Nanobody variants against Archaeoglobus fulgidus HisH

The nanobody covered a surface of strands, loops and neighbouring helices on HisH, a subunit of imidazole glycerol phosphate synthase from Archaeoglobus fulgidus. The surface mixed aromatic side chains with polar and charged ones. All structures and outcomes here were computed, and none was measured in an experiment.

Target sequence: MIAIVNYGVGNLKSISKALETVGAKVSVTSDPEKIKCASGVVFPGVGAFKSAIEKLNLIRDVIDSLEVPILGICLGMQLFATESTEGGVYRGLDYIPGRVVRFPPSVGKVPHMGWNTLKITREAEILDGVESGEFVYFVHSYYMQTDDEFVISKTDYGIDFPSGVERENYIGFQFHPEKSGKVGLRILENFVNIVKR

Starting nanobody sequence: EVQLLESGGGEVQPGGSLRLSCAASGFTISNNPMSWYRQAPGKQREWVSTILSNEYKKYAESVKGRFTISRDNAKNTLYLQMSSLRAEDTAVYYCATFIGEDPDDLLWGKDYWGQGTLVTVKP

Computed backbone of the complex, before any changes:
């Protein structure tokens, strides 16, 4: 029912298990026909930007045609951007206008790794029951710059960067809900509820 | 068993200073974010400051430049150094932590709170 897109690398056990825990039936797949027929789609947070976008471009017509809810996690959120500077300059999916850039050295330690808080900047169904100040788990060296109209949450790590975004059927988080305990499971439960509408 | 015990509260004149302590047991404070919150009479609890596991320090706008969060990992103790105190800083101050489980196991994280210590800044 929910397709988790397999870019060919990484461990998708945590996101699969988390979605099943909140009541979803999941299929980890790279098959464009299974993705096309899914009720919701997850772009997981594994691998490098370049290799992920190359694999998605092979099935670009399918993923561009999706009108079901799409959740991008970490790398998956970044894939929504117009372009990324990870490992070079690469064009993203351009579902949410923006640019993925590395944290400036002035923030201190990079990658940003560990538990940090959310500041909710806009009401969104995906964040129902989630409040400002709650902790979620981050592990990333790059962040997405985008217009405030698409931002639903921010996180302070030397700069106030978008930690959550939403546009149309695209929902993205820079943190890992599947590794964020009760708050993360709440977000995934909200996604399942959106999918079931 | 996780326990947090605040101390160091008291009565102080405006412009004065206090240092709050939070003695922690049952977990290692260096591995977890540690926070201070406060609750004034008749108001909701508000966030004051957080120190992340990687030592990044965050402050509410109302206390920036006046309060300093720190910890002593050898003593397993969190501190809040407060200076230039104002009447609006009068509140019960709470130590809090969030203990996240191993991220690979889908175990829940849990918030833990101390009992609080009263800070009174005279008008």
């Amino acid at each position: 029912m929910i397709a988790i897109v397999n870019y060919g690398v990484g461990n998708l056990k945590s996101i699969s298990k988390a979605l099943e825990t909140v009541g979803a039936k999941v299929s980890v797949t790279s098959d464009p026909e299974k993705i096309k027929c899914a009720s919701g789609v997850v772009f997981p947070g594994v691998g490098a930007f370049k290799s992920a976008i190359e694999k998605l471009n092979l099935i670009r017509d399918v993923i561009d045609s999706l009108e079901v809810p799409i959740l991008g996690i970490c790398l998956g959120m970044q894939l929504f951007a117009t372009e990324s500077t990870e490992g070079g300059v690469y064009r993203g999916l351009d579902y949410i206008p923006g640019r993925v850039v590395r944290f400036p050295p002035s923030v201190g330690k990079v990658p940003h790794m560990g538990w940090n808080t959310l500041k909710i900047t806009r009401e969104a169904e995906i964040l129902d029951g989630v409040e400002s100040g709650e902790f979620v788990y981050f592990v990333h060296s790059y962040y997405m710059q985008t217009d405030d109209e698409f931002v639903i949450s921010k996180t302070d790590y030397g700069i106030d960067f978008p930690s959550g975004v939403e546009r149309e059927n695209y929902i993205g988080f820079q943190f890992h809900p599947e590794k964020s305990g009760k708050v993360g499971l709440r977000i995934l439960e909200n996604f399942v509820n959106i999918v079931k509408r | 068993e996780v326990q947090l015990l605040e101390s160091g509260g008291g009565e102080v004149q405006p412009g004065g200073s206090l240092r709050l302590s939070c003695a922690a047991s049952g977990f290692t404070i260096s591995n977890n974010p540690m926070s201070w919150y406060r609750q004034a009479p008749g108001k909701q609890r508000e966030w004051v400051s957080t120190i992340l596991s990687n030592e990044y320090k965050k402050y509410a706008e109302s206390v920036k430049g006046r309060f300093t969060i720190s910890r002593d990992n050898a003593k397993n103790t969190l501190y809040l150094q407060m200076s230039s105190l104002r009447a609006e800083d009068t509140a019960v101050y709470y130590c809090a932590t969030f203990i996240g489980e191993d991220p690979d196991d889908l175990l829940w994280g849990k918030d833990y709170w101390g009992q609080g210590t009263l800070v009174t800044v005279k008008p």

Residues were numbered sequentially along each chain, without an antibody numbering scheme, and every swap was made in the binder. In the starting model, the binder's CDR1 and CDR3 loops met the target's strand residues Trp115 and Phe135. CDR2 lay against target Asn116, Thr117 and the stretch from Asp156 to Gly158, while CDR3 also reached the target's helices at Lys17, Ala18, Lys182 and Leu185.

1. In the Lys58Thr variant, the binder's predicted hold on the target was weaker than that of the starting design. In CDR2, Lys58 had hydrogen-bonded to target Asn116 and Thr117 and rested against Asp156. The candidate could not be placed reliably, so its contacts were unknown, but threonine was probably too short to reach the same partners.

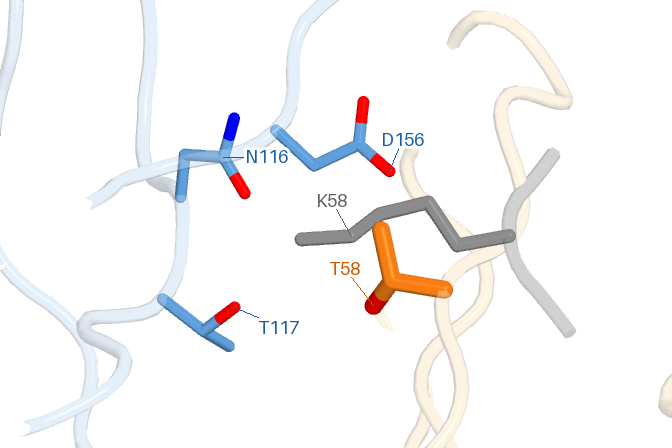
Lys58Thr beside target Asn116, Thr117 and Asp156, with the old side chain in gray, the new one in orange and the target's residues in blue. These views use one predicted model apiece and draw its polar contacts as dashes; some don't hold up in repeat predictions, and the text doesn't count them.

2. The binder bearing Phe98Gly was predicted to engage the target far less tightly than the starting design. Phe98, in CDR3, had lain against target Trp115 and Phe135, and no dependable pose emerged with glycine. Removing the side chain probably left those rings uncovered and may also have made the loop more flexible.

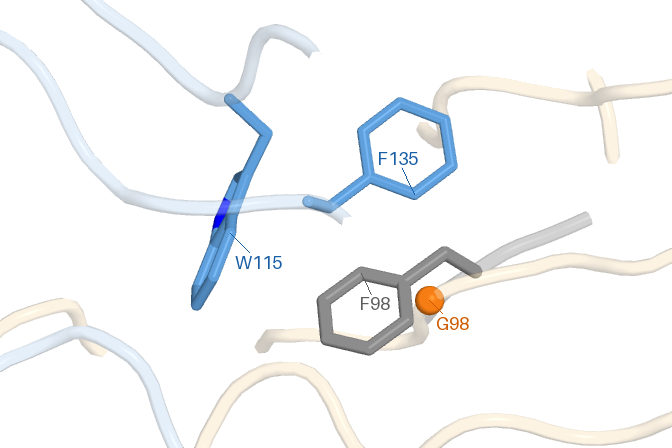
Phe98Gly beside target Trp115 and Phe135.

3. With Pro33Leu present, the binder's hold was expected to loosen. Pro33 had met the same target pair, Trp115 and Phe135, from CDR1. The candidate's placement was uncertain, but proline's compact, rigid ring may have suited the aromatic surface better than a longer, mobile side chain.

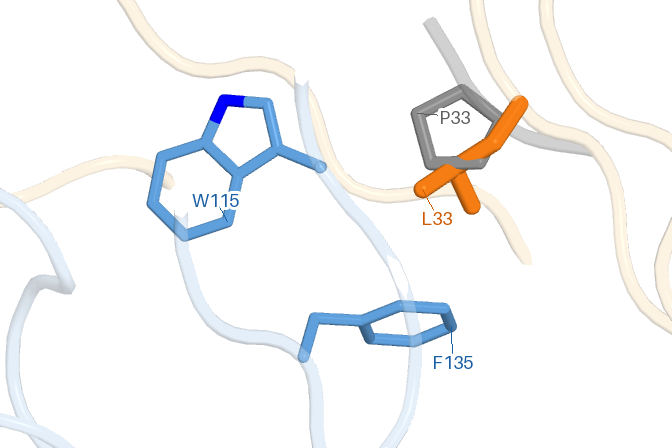
Pro33Leu beside target Trp115 and Phe135.

4. In the Tyr56Arg variant, the modelled hold was weaker. Tyr56 in CDR2 had lain along target Asp156, Tyr157 and Gly158, hydrogen-bonding to Asp156 and the Gly158 backbone. Arginine gave no trustworthy pose, suggesting that a positive charge near the aspartate was a poor substitute for the ring and its hydroxyl.

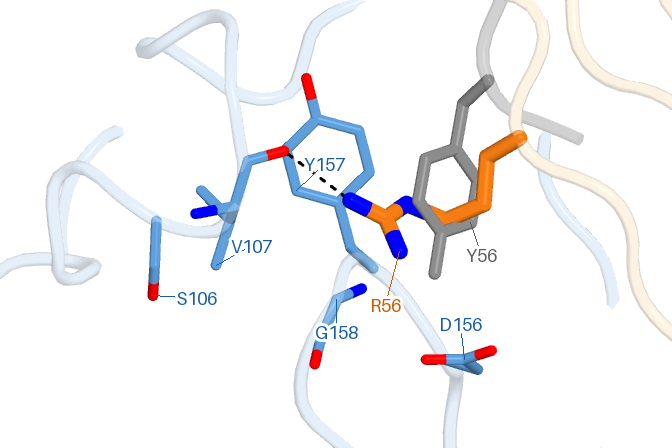
Tyr56Arg with target Ser106, Val107, Asp156, Tyr157 and Gly158.

5. The binder bearing Gly100Ala was predicted to engage the target about as tightly as the starting design. Gly100 in CDR3 had only grazed target Trp115, and alanine found no lasting partner. Elsewhere, binder Thr50, Leu106 and Leu107 gained contact with target Phe135, Tyr137 and Ala18, respectively, while binder Phe98 lost target Phe135 and binder Pro103 lost target Tyr137. These changes may have cancelled out, and the swap was not kept.

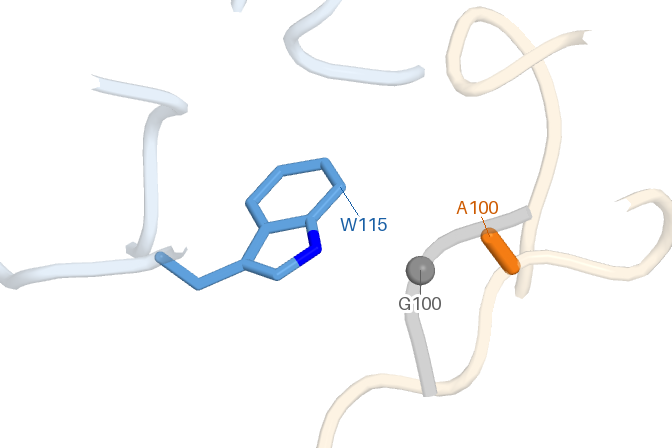
Gly100Ala near target Trp115.

6. With Lys58Ser present, the hold was expected to slacken. No reliable pose showed what became of lysine's contacts with target Asn116, Thr117 and Asp156. Serine lacks threonine's branching yet also fell short, which pointed to lost reach or charge more than to crowding.

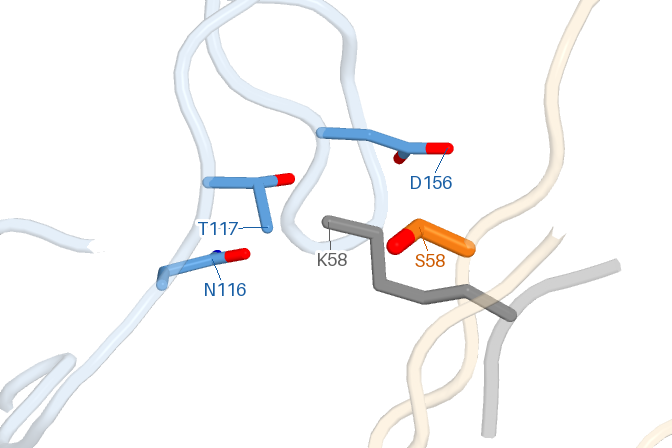
Lys58Ser beside target Asn116, Thr117 and Asp156.

7. In the Lys58Gln variant, the computed hold was again weaker, and the binder's position was unresolved. Glutamine is longer than serine or threonine and could in principle hydrogen-bond to target Asn116 or Thr117, but it is neutral and still shorter than lysine. Together, these swaps suggested a need for lysine's full length, its positive charge near target Asp156, or both.

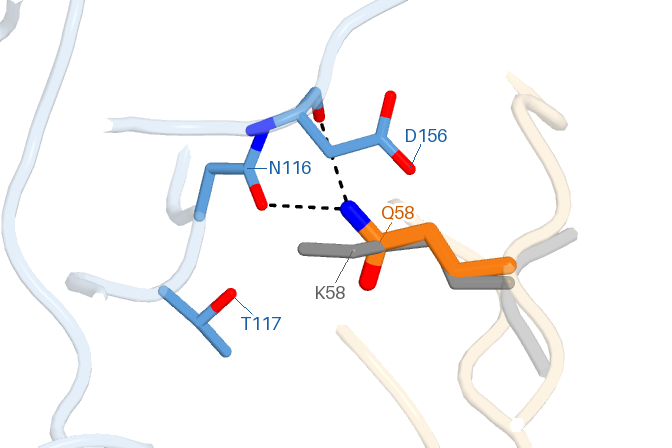
Lys58Gln beside target Asn116, Thr117 and Asp156.

8. The binder bearing Tyr56Asn was predicted to engage the target far less tightly than the starting design, which remained the best design so far. The candidate had no well-defined placement. Although polar, asparagine was probably too small to cover target Asp156 through Gly158 or to reproduce tyrosine's hydrogen bonds there.

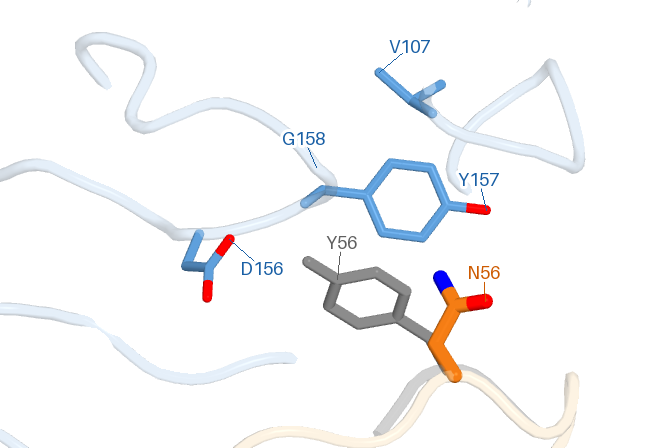
Tyr56Asn, with the variant laid onto the earlier design's pose, near target Val107, Asp156, Tyr157 and Gly158.

9. With Phe98Ile present, the hold was expected to tighten greatly. Isoleucine sat against target Trp115 and Phe135, as phenylalanine had. In the binder's framework, Tyr37 gained a hydrogen bond to the backbone of target Gly133, and Trp47 settled against that glycine. Binder Leu106 also reached target Thr21, while binder Pro103 left target Tyr137. The smaller, branched side chain probably let the framework approach while keeping the aromatic patch covered. This candidate became the best design so far.

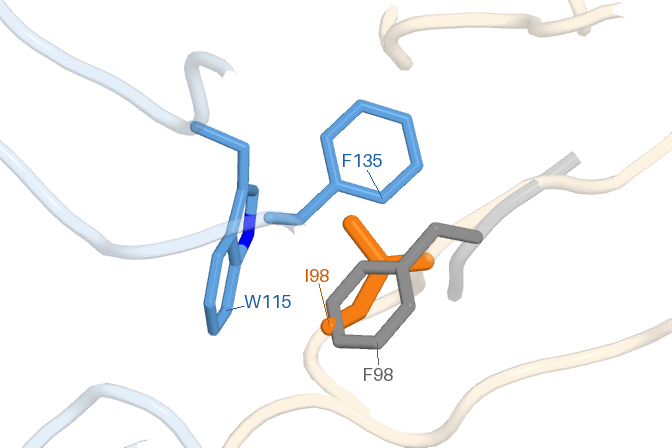
Phe98Ile beside target Trp115 and Phe135.

10. In the Asp111His variant, the predicted hold was weaker than that of the Ile98 design. Asp111 in CDR3 had only brushed target Phe135, and histidine brushed both Phe135 and Val183. Such faint contacts did not explain the loss.

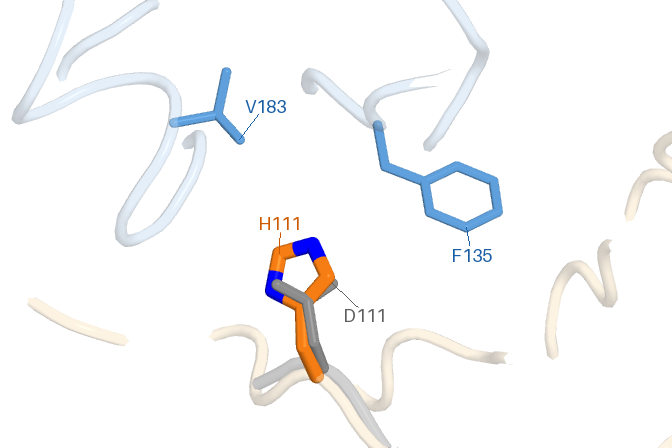
Asp111His near target Phe135 and Val183.

11. The binder bearing Tyr56Asn, this time alongside Ile98, was predicted to engage the target less tightly than the best design so far. Tyrosine's packing and hydrogen bonds gave way to glancing contact with target Asp156 and Gly158. Binder Leu52 and Asn54 also lost target Tyr157, and binder Lys58 no longer rested on target Asp156. Tyrosine therefore appeared to help seat its CDR2 neighbours as well.

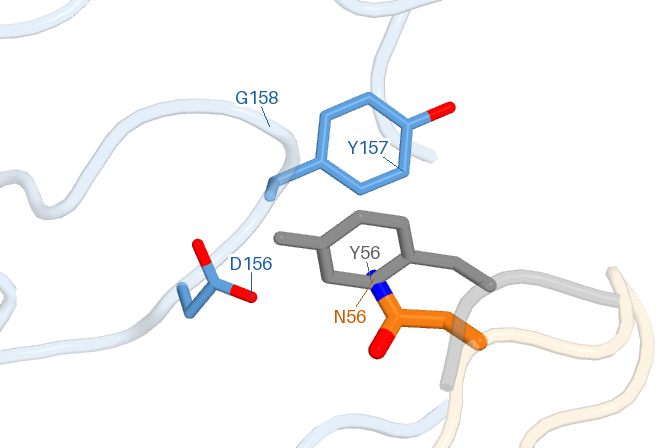
Tyr56Asn beside target Asp156, Tyr157 and Gly158.

12. With Gly109Ala present, the hold was expected to tighten. Gly109 in CDR3 had skimmed target Trp115 and Gly181, whereas alanine packed against Trp115. Binder Asp105 gained a salt bridge with target Lys17, binder Leu106 traded target Lys17 and Thr21 for Trp115 and Tyr137, and binder Trp108 lost target Trp115. The added methyl group may have filled a small gap and steadied the loop in a different arrangement. The best design so far now carried Phe98Ile + Gly109Ala.

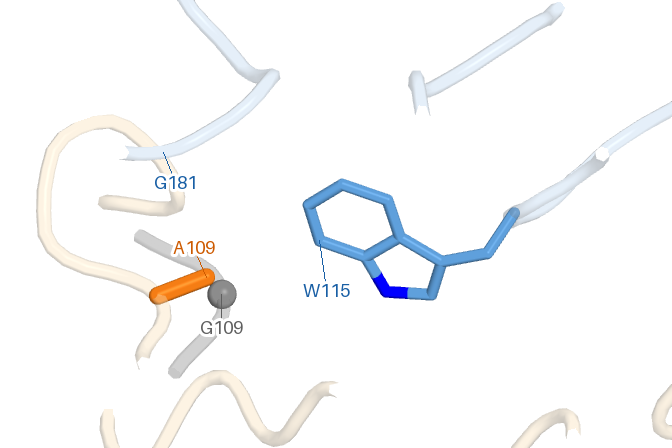
Gly109Ala beside target Trp115 and Gly181.

13. In the Leu107His variant, the modelled hold was weaker. Leu107 in CDR3 had spanned target Lys17, Ala18, Glu178 and Leu185, but histidine retained only Leu185. A flat, polar ring probably fitted less well than leucine among the nonpolar groups there, including the carbon stems of the charged side chains.

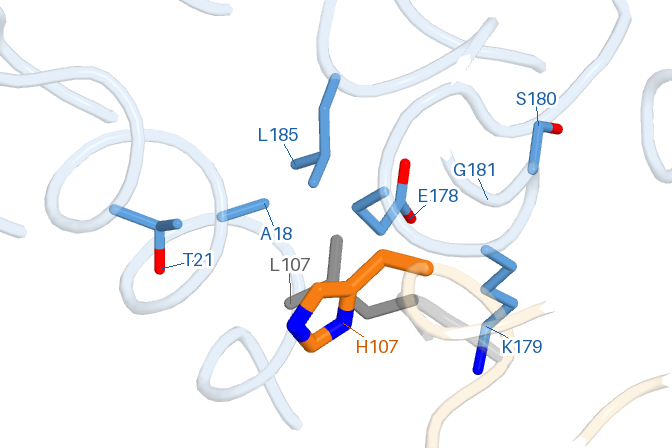
Leu107His with target Ala18, Thr21, Glu178 through Gly181, and Leu185.

14. The binder bearing Ile98Phe was predicted to engage the target far less tightly than the best design so far. The restored phenylalanine still met target Trp115 and Phe135, but the binder shifted, and its Tyr37 and Trp47 lost their contacts with target Gly133. This mirrored candidate 9 and supported the inference that the larger ring held the framework away. Ile98 was kept.

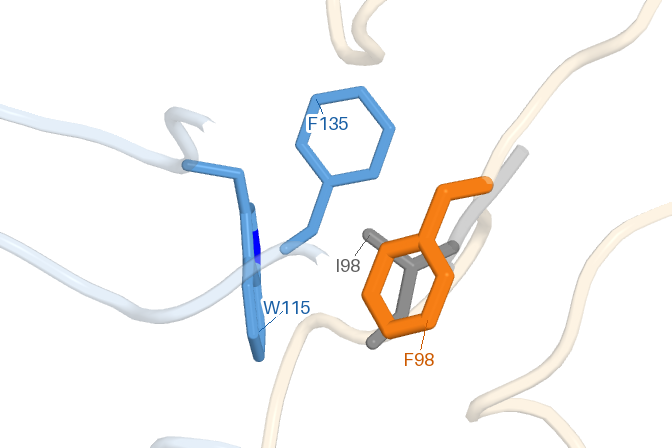
Ile98Phe beside target Trp115 and Phe135.

15. With Asn54Lys present, the hold was expected to loosen sharply. Asn54 in CDR2 had hydrogen-bonded to target Tyr157, whereas lysine made no consistent contact. Binder Tyr37, Leu52 and Lys58 also lost their packing against target Gly133, Tyr157 and Asp156, respectively. The long, charged side chain apparently could not replace the short amide and may have unsettled the wider interface.

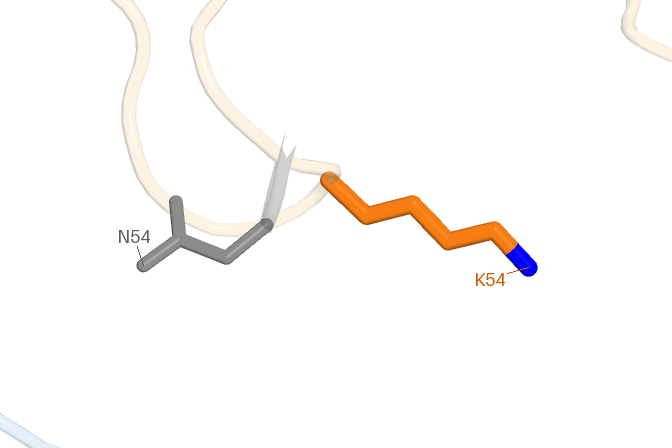
Asn54Lys, with the old binder laid onto the new pose and no target residue near enough to be drawn.

16. In the Leu52Ser variant, the computed hold was far weaker. Leu52 in CDR2 had nestled against target Asn116 and Tyr157, and the serine candidate could not be positioned with confidence. A small polar group probably removed nonpolar packing that supported the surrounding hydrogen bonds.

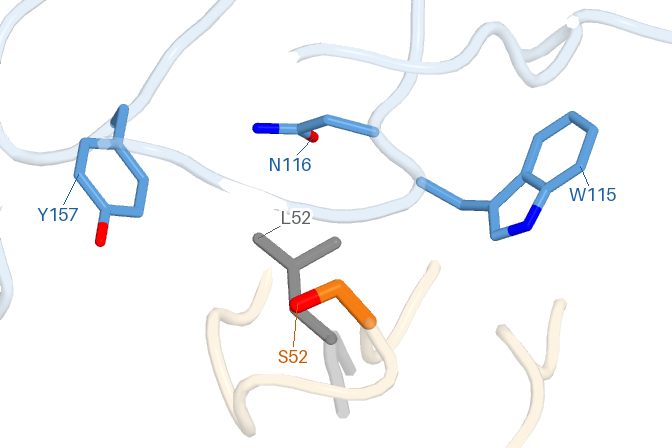
Leu52Ser beside target Trp115, Asn116 and Tyr157.

17. The binder bearing Tyr56Gln was predicted to engage the target less tightly than the best design so far. Glutamine kept contact with target Tyr157 but lost the packing and hydrogen bonds at Asp156 and Gly158. Packing also lapsed between binder Tyr37 and target Gly133, and between binder Leu52 and target Tyr157. As with arginine and asparagine, polar groups without the ring seemed insufficient.

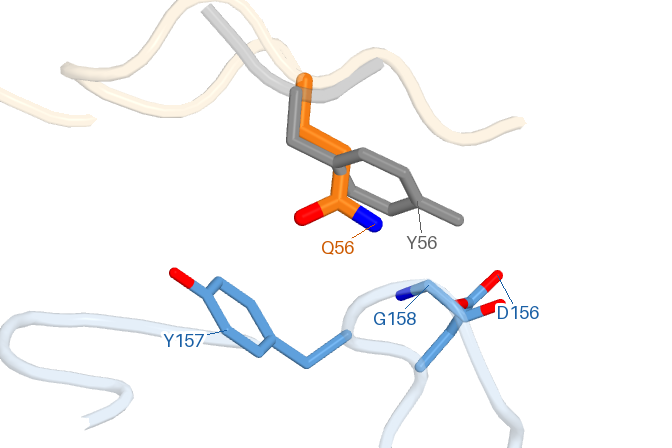
Tyr56Gln beside target Asp156, Tyr157 and Gly158.

18. With Asp111Asn present, the hold was expected to tighten. Asparagine kept aspartate's light touch on target Phe135 and added an equally faint one on Lys182, too little to explain the gain. Removing the charge while preserving size may have helped, although histidine's result on an earlier design suggested that losing the charge alone was not enough. The swap was carried forward.

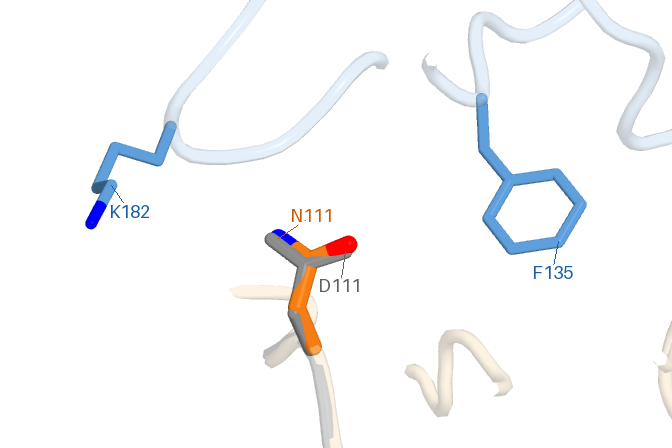
Asp111Asn near target Phe135 and Lys182.

The best design overall carried Phe98Ile + Gly109Ala + Asp111Asn. It was predicted to bind far better than the starting design, and its interface was modelled with confidence.

Final nanobody sequence: EVQLLESGGGEVQPGGSLRLSCAASGFTISNNPMSWYRQAPGKQREWVSTILSNEYKKYAESVKGRFTISRDNAKNTLYLQMSSLRAEDTAVYYCATIIGEDPDDLLWAKNYWGQGTLVTVKP

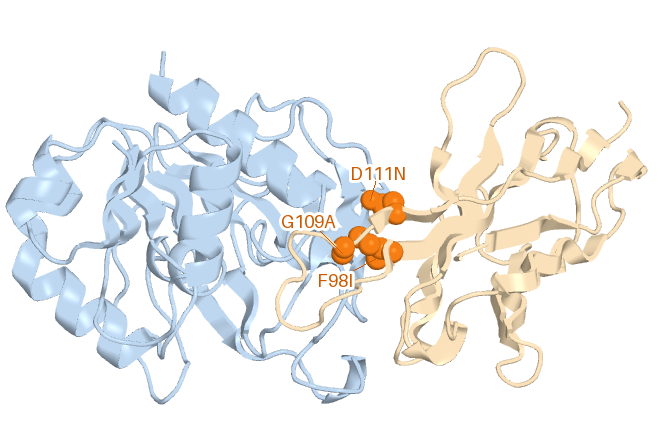
The whole final complex, with the target in pale blue, the binder in pale orange and the side chains that differ from the start as orange spheres.

Over the target's Trp115 and Phe135, the predictions favored compact nonpolar side chains: binder Pro33 and Ile98 against both rings, and Ala109 against Trp115. Size appeared critical at binder position 98, where glycine fared far worse than phenylalanine and isoleucine far better. With isoleucine there, binder Tyr37 and Trp47 reached target Gly133.

Along target Asn116, Thr117 and Asp156 through Gly158, they favored a CDR2 with nonpolar leucine at 52, a short amide at 54, tyrosine's ring and hydroxyl at 56, and a long, positive lysine at 58. In CDR3, they preferred leucine at 107 against the target's helices and a small neutral amide at 111 on the edge of the interface. The final model also paired binder Asp105 with target Lys17 and joined the backbones of binder Leu106 and target Gly181 by a hydrogen bond, though no swap tested those positions.

The changes to avoid in the binder, as predicted, were leucine at 33, serine at 52, lysine at 54, ringless polar side chains at 56, shorter neutral ones at 58, glycine or phenylalanine at 98, and histidine at 107 or 111.